# Fitting a helical minibinder to a phage tail protein

A surface that mixes oily patches with charged groups poses a chemical problem: a binder must cover the nonpolar side chains without stranding the polar ones away from water. The target here, a tail completion and sheath stabilizer protein from an uncultured Caudovirales phage, offers such a surface to a 93-residue minibinder. Every structure and effect described comes from computational prediction, not measurement.

Target sequence: MAARTLTLNQVVSQIKAIAEAHQQINTVYYGDFDEFLGESADNVYPAMYFDSTNANISTRTLTLNFSLFFFDRMLPEKINETEAVSDQLSIAQDIIAQLLFQEFEFEMSENVALTFITEDTPDNLIAVKADISLELPFTSDRCQVPTSYQYPS

Starting binder: SILESLRRLLEALRNGEDVRPVAKELIELIREYISSVPDDSYKKLFNQFLDFIEELLEDVDEGKMNRKFRKYYIIVVKMMIAVLELLERRRSQ

Structure prediction before any mutation:
Amino acid sequence: MAARTLTLNQVVSQIKAIAEAHQQINTVYYGDFDEFLGESADNVYPAMYFDSTNANISTRTLTLNFSLFFFDRMLPEKINETEAVSDQLSIAQDIIAQLLFQEFEFEMSENVALTFITEDTPDNLIAVKADISLELPFTSDRCQVPTSYQYPS
Amino acid sequence: SILESLRRLLEALRNGEDVRPVAKELIELIREYISSVPDDSYKKLFNQFLDFIEELLEDVDEGKMNRKFRKYYIIVVKMMIAVLELLERRRSQ
Repeated sequence: MAARTLTLNQVVSQIKAIAEAHQQINTVYYGDFDEFLGESADNVYPAMYFDSTNANISTRTLTLNFSLFFFDRMLPEKINETEAVSDQLSIAQDIIAQLLFQEFEFEMSENVALTFITEDTPDNLIAVKADISLELPFTSDRCQVPTSYQYPS
Repeated sequence: SILESLRRLLEALRNGEDVRPVAKELIELIREYISSVPDDSYKKLFNQFLDFIEELLEDVDEGKMNRKFRKYYIIVVKMMIAVLELLERRRSQ
């Protein structure tokens, strides 16, 4: 029996479960950033927001690309931006370690892009942004494709 | 510099080279920096860097550097580089 191919929704659920289990992440949100921000007065920080950015298919590999945002809110009396970035970086490292070391059907690529968002944000947010790629085996089971064409073997 | 040594560490990790010489150099550089800097948040950040480099050496010495561990440390070193590049840009502004 061919291995089960994960759907995007299943991968999203796995990332969400990892983040929700982290004791320092109070809000986990997947999807529309404007919707996340529109309810931001009620969000409890630190938060992880994430969204899928695109997907790529190559010979037997499906690559799902995500942007993970590790947010904290800096109130007007907040005094140390470097410490806040350091704290969110630590949370990002924890999530990345779990994505790498736990058994999943995907493998995380070493190609991670990091961006720091520390200025001109709504609600005085600071963020560590990690752009990650998750690679899955992608097979169109040729015996199960609904076609009358017979592939040579 | 710490940044230059981190870039050399990244290259060694990617190429499967012996990381111990550059890691030991980094430990010395980071400890010297921590001893000279007055800001507690910088001390905290660079102690986190130091802890990660020491963990890398420990994992190397214990024979744990398989493909997953190498990926992990590549990502962590990239994070350190990104932080130092951010701090450098702020100092230039």

The binder's helix 4 lies across the target's hydrophobic residues, from F101 to F116, while its helix 3 meets a polar stretch around target E83. All substitutions are in the binder. Each candidate is made from, and compared with, the working design, which is the best so far.

## K68P/Y72V

In helix 4, K68 rests against target F101, and Y72 covers target A97, L100 and F101. The predicted effect of replacing both is strongly negative, and no reliable binding pose emerges. Proline may distort the helix, and valine is probably too short to replace the ring, but their effects cannot be separated.

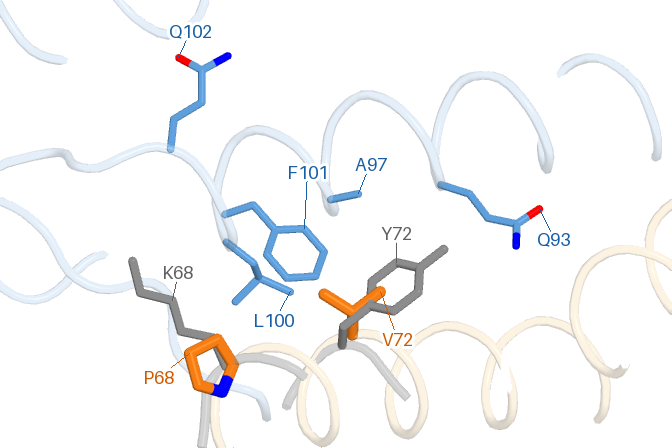
Y72V and K68P near target A97, L100 and F101, with old side chains in gray, new ones in orange and target residues in blue. Each close-up shows one of several predicted models, with close polar atoms joined by dashes; the text goes by what most predictions agree on, which may be fewer bonds.

## S41V/K44Q

In helix 3, S41 hydrogen-bonds to target N80 and touches T82, while K44 forms salt bridges with target E83 and D87. The calculation disfavors this pair. V41 lies against target T82 and E83 without the hydrogen bond, and Q44 only grazes the two acids. Lost polar contacts or valine's poor fit to a helix could be responsible.

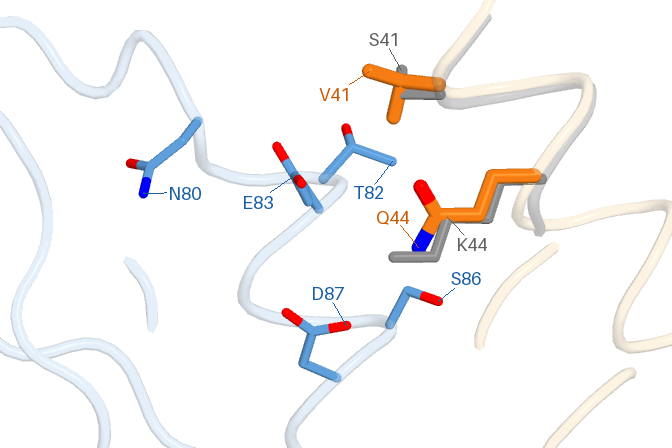
S41V and K44Q beside target N80, T82, E83 and D87.

## S41A

Alanine removes only the hydroxyl that binds target N80. The predicted effect is neutral, and the working design keeps serine. A41 touches target T82 and E83, as valine does, so the hydrogen bond appears dispensable and is unlikely by itself to explain the previous result.

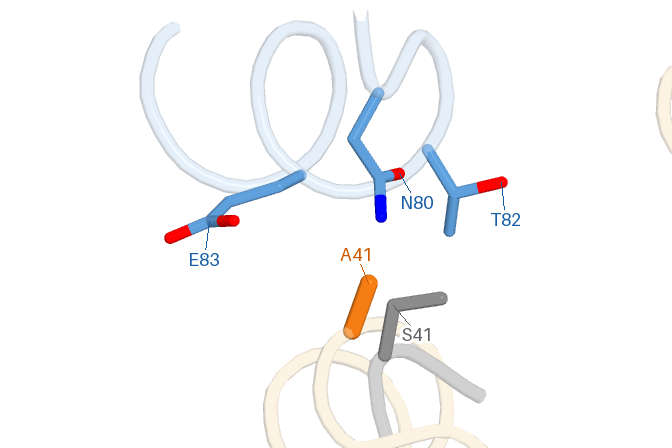
S41A with target N80, T82 and E83.

## K44M/I75Q

This candidate replaces K44, the partner of target E83 and D87, along with I75, which sits against target I96, E110 and V112 from the middle of helix 4. It ranks far worse. M44 merely brushes target S86. Q75 still meets target I96 and V112 and hydrogen-bonds to the E110 backbone. Burying a polar amide among hydrocarbon side chains is plausibly costly, although the salt bridges disappear at the same time.

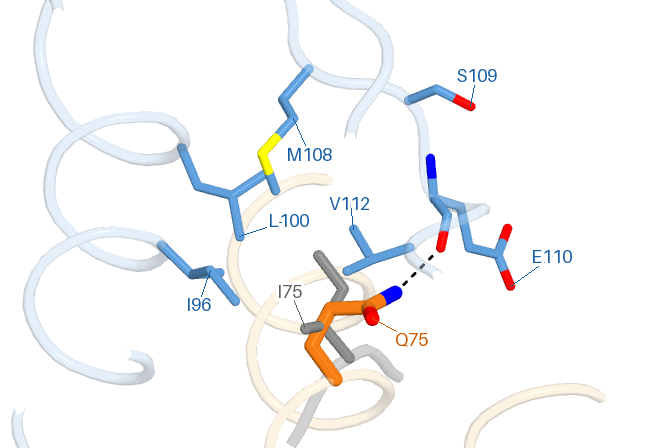
I75Q among target I96, L100, E110 and V112.

## F69W/A82S

In helix 4, F69 contacts target F101, and A82 faces target L114 and F116. The ranking is essentially unchanged, so neither substitution is kept. W69 still meets target F101, while S82 retains only L114. Elsewhere, I75 gains target L100 and F52 loses target Q93. The changes may be individually mild or may offset each other.

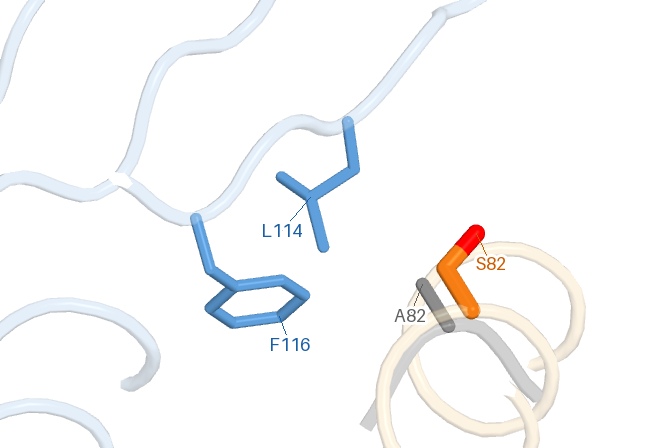
A82S facing target L114 and F116.

## Y72S/M79L

Y72 spans target A97, L100 and F101, and two turns along the helix M79 reaches target L89, A92, Q93 and L114. Replacing both is expected to hurt greatly, and the model cannot place the binder with confidence. Serine offers little of the ring's surface, and branched leucine may not fit where flexible methionine does. Either could drive the result.

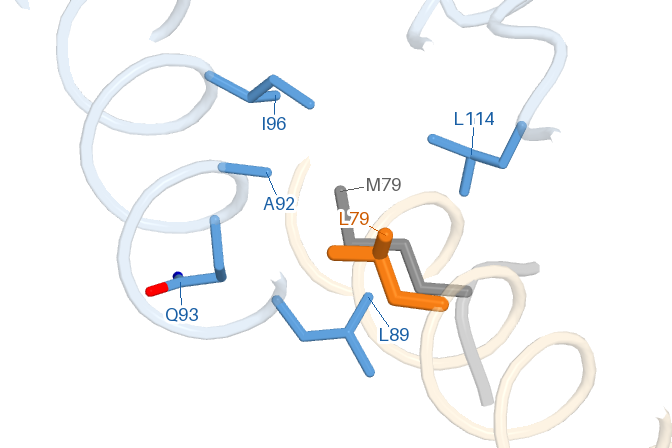
M79L near target L89, A92, Q93 and L114.

## K68F

The lysine that leans on target F101 becomes aromatic. The predicted effect is negative. F68 still touches target F101 but gains no other partner, so the contacts do not explain the decline. One possibility is that lysine's positive charge suits this acidic target.

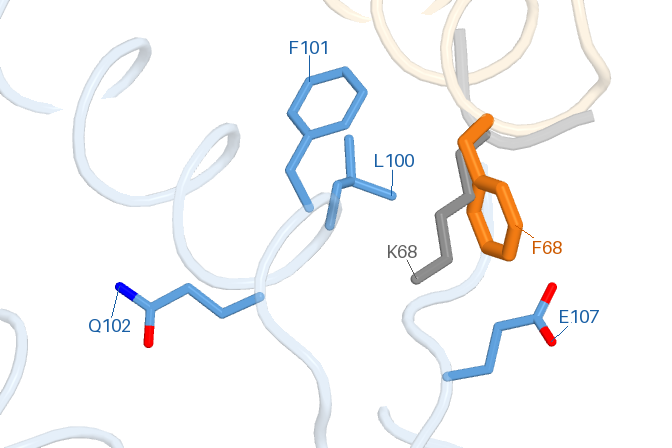
K68F near target L100, F101 and E107.

## Y72H

Here Y72, which covers target A97, L100 and F101, is changed alone. The candidate ranks worse. H72 keeps target L100 and F101 but no longer reaches A97, suggesting that the smaller, more polar ring covers this patch less well.

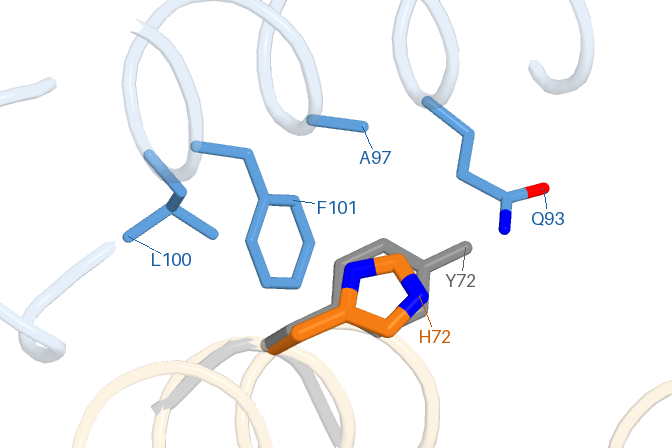
Y72H against target A97, L100 and F101.

## K71Y/Y72F

K71 lies along target L100 and E110, forms a salt bridge with E107 and hydrogen-bonds to the M108 backbone. Its neighbor Y72 sits on target A97, L100 and F101. The double substitution is disfavored by the calculation. F72 preserves all three contacts, whereas Y71 keeps the packing but neither polar bond, and I74 and I75 lose touch with target E110. Losing the lysine is a plausible cause, though the missing hydroxyl at 72 may also matter.

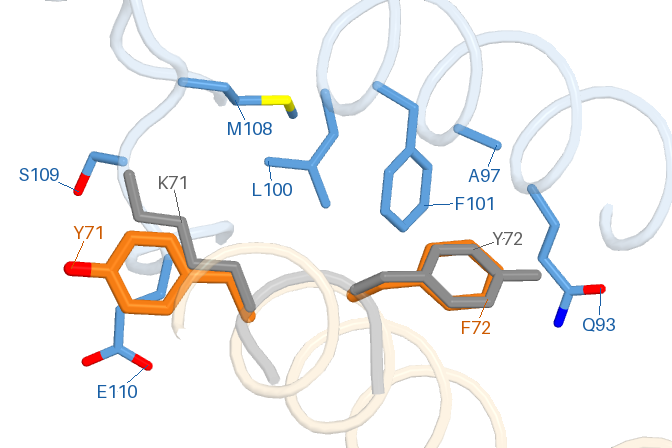
Y72F and K71Y near target A97, L100, F101, M108 and E110.

## Y42K/L45V

These helix 3 residues sit at the fringe, where Y42 grazes target T82 and L45 grazes T82 and S86. The pair is expected to hurt. K42 has no consistent target contact, and V45 makes the same faint ones as leucine. Such small differences explain little, and the cost may lie in the binder's own packing.

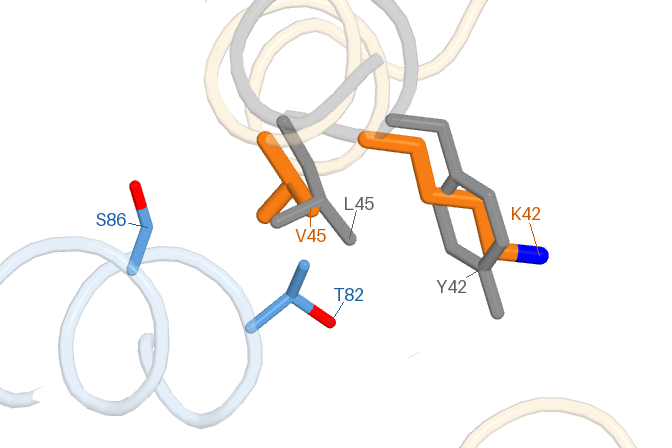
L45V and Y42K near target T82 and S86.

## K78Q

From helix 4, K78 donates a hydrogen bond to the backbone of target E110. With glutamine the candidate ranks about the same, and lysine stays. Q78 makes the same bond, so the charge seems unnecessary. Elsewhere, V76 takes over from F52 in touching target Q93.

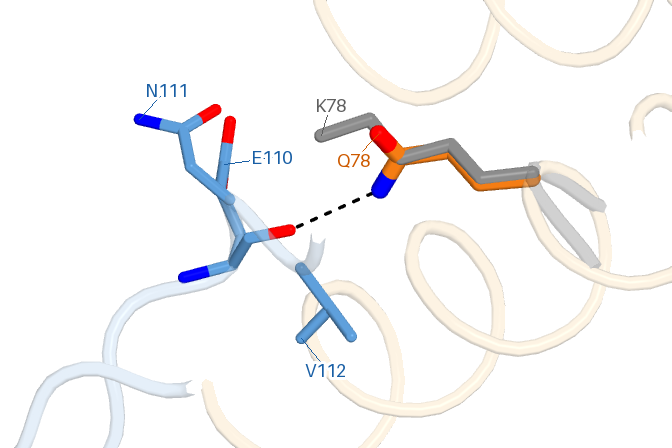
K78Q beside target E110, N111 and V112.

## F52L/Y72H

F52 in helix 3 rests on target Q93, near Y72 and its target partners A97, L100 and F101. The predicted effect of this combination is negative. L52 maintains the Q93 contact, while H72 again misses A97. Histidine is disfavored on its own, so the result says little about leucine.

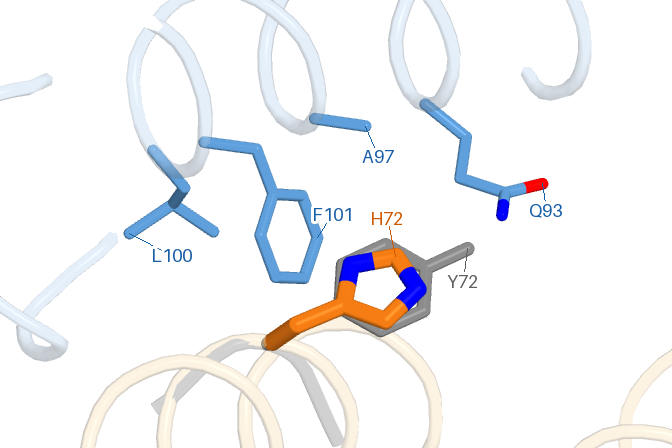
Y72H with target Q93, A97, L100 and F101.

## I75L

Isoleucine, nestled against target I96, E110 and V112, gives way to its isomer. The calculation strongly disfavors the change. L75 keeps target E110 and V112 but loses I96, and neighboring I74 loses E110. Because size and hydrophobicity are nearly unchanged, the position appears to select for shape. This also makes Q75 the likelier source of the K44M/I75Q penalty.

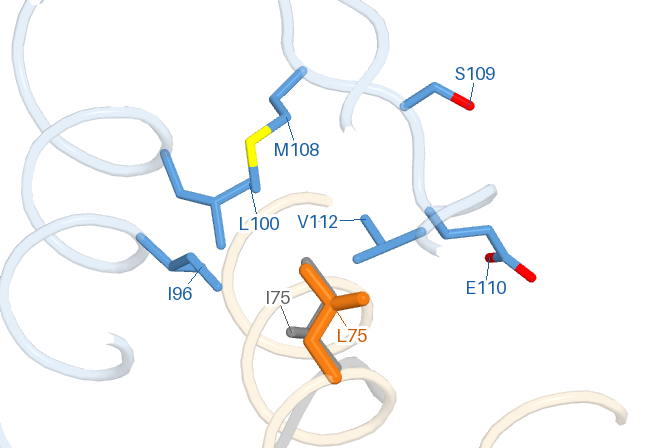
I75L among target I96, L100, E110 and V112.

## K44L/K78N

Two lysines are replaced: K44, paired with target E83 and D87, and K78, bonded to the target E110 backbone. The predicted effect is negligible, and the working design is unchanged. L44 only skims target E83, and N78 has no persistent contact. Neither lysine's bonds seem essential, perhaps because water competes for them. Lost salt bridges are therefore a weak explanation for the earlier declines involving position 44.

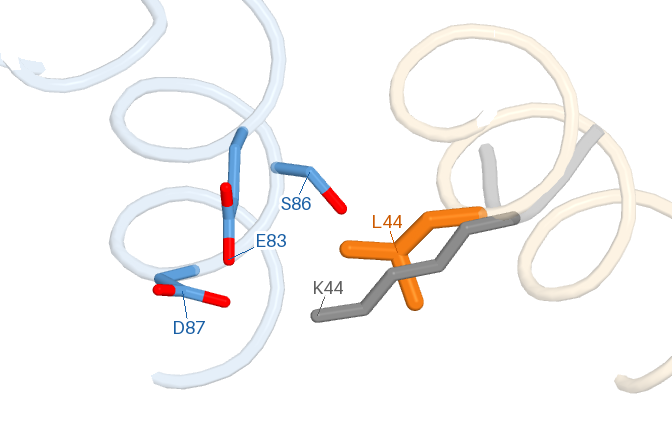
K44L near target E83, S86 and D87.

## F52M/F69E

Two phenylalanines are replaced, F52 against target Q93 and F69 against target F101. The candidate ranks better and becomes the working design. M52 and E69 keep those partners, while Y72 gains a hydrogen bond to target Q93 and V76 now touches it too. Flexible methionine may let Q93 settle against helix 4, but the pair does not establish which substitution is responsible.

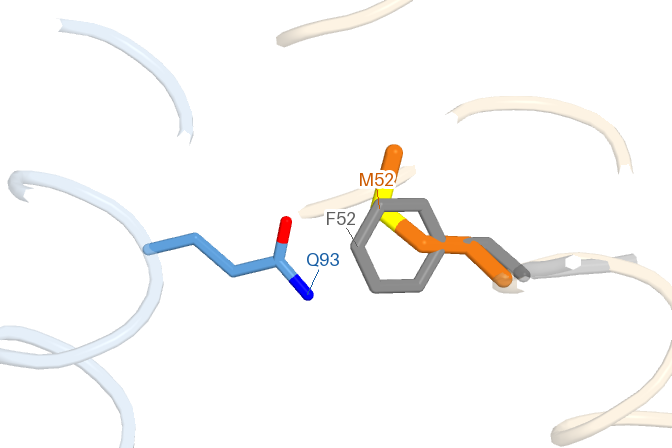
F52M beside target Q93.

## E69A

The newly introduced glutamate, lying against target F101, is trimmed to alanine. The calculation shows no clear preference, so E69 stays. A69 hardly reaches target F101, and K68 gains a hydrogen bond to the target L100 backbone. The previous gain evidently does not require glutamate, leaving M52 or the removal of F69 as likely causes.

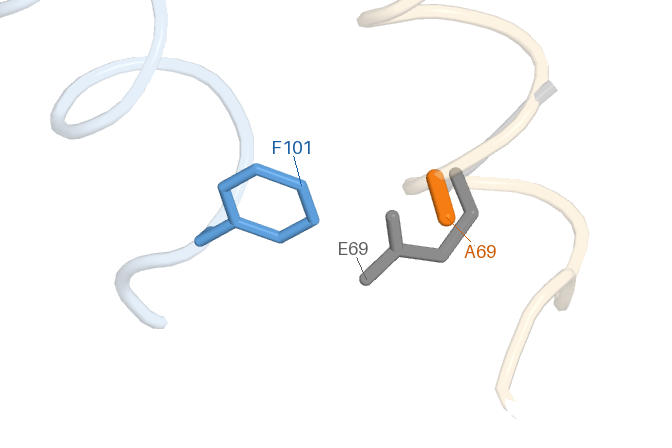
E69A beside target F101.

## L86F

Toward the end of helix 4, L86 contacts target F116. Phenylalanine here is expected to help, and it joins the working design. F86 meets both target F116 and T118, and V83 gains target L89. The larger ring probably covers more of the target's strand and adds aromatic packing.

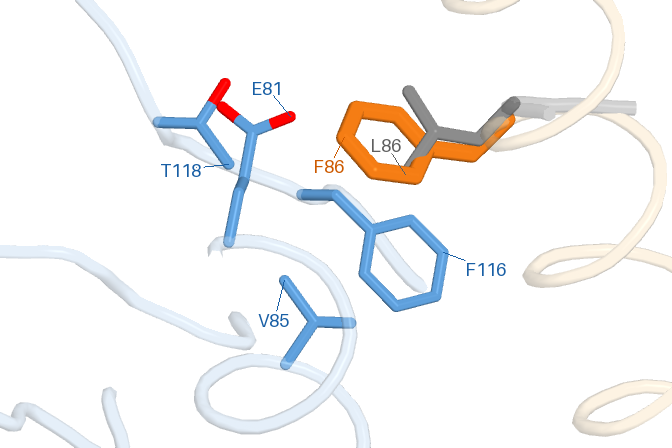
L86F near target V85, F116 and T118.

## The resulting design

The best design overall carries F52M/F69E/L86F. It ranks far better than the starting binder and has a confidently predicted interface, although actual binding is untested.

Final binder: SILESLRRLLEALRNGEDVRPVAKELIELIREYISSVPDDSYKKLFNQFLDMIEELLEDVDEGKMNRKERKYYIIVVKMMIAVLEFLERRRSQ

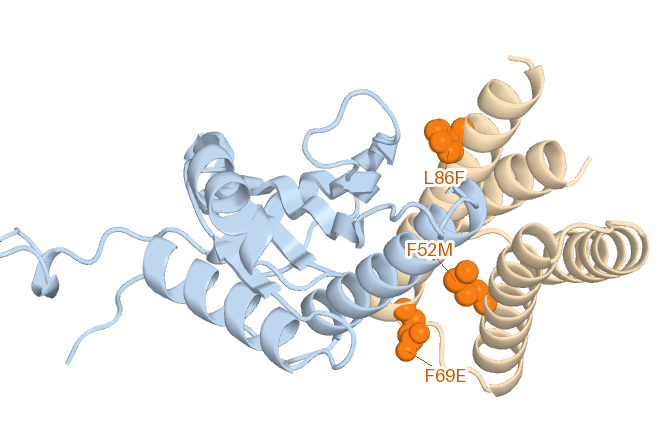
The whole final complex, with the target in pale blue, the binder in pale orange and side chains that differ from the start as orange spheres.

## What this target asks of a binder

The predictions favor a helix with closely fitted side chains along the target's hydrophobic surface. The clearest preferences are isoleucine at binder position 75, against target I96 and V112, and tyrosine at 72, covering target A97, L100 and F101 within hydrogen-bonding reach of Q93. At 86, phenylalanine is preferred to leucine against target F116. Binder M79 spans target L89 to L114, and binder K71 engages target E107 and the M108 backbone. Both look worth keeping, although each is tested only alongside a change at 72.

Around this core, the calculation favors lysine over phenylalanine at binder position 68, and methionine at 52 combined with glutamate or alanine at 69. The polar bonds of binder S41, K44 and K78 appear more negotiable, as does binder A82.

The predictions argue against reshaping position 75 or making it polar, shrinking the ring at 72, and placing proline within the contact helix. They also caution against changing the fringe residues Y42 and L45 together. Added hydrophobicity is expected to help where it fits the target and extends the contact, as at 86, rather than wherever a nonpolar neighbor happens to lie.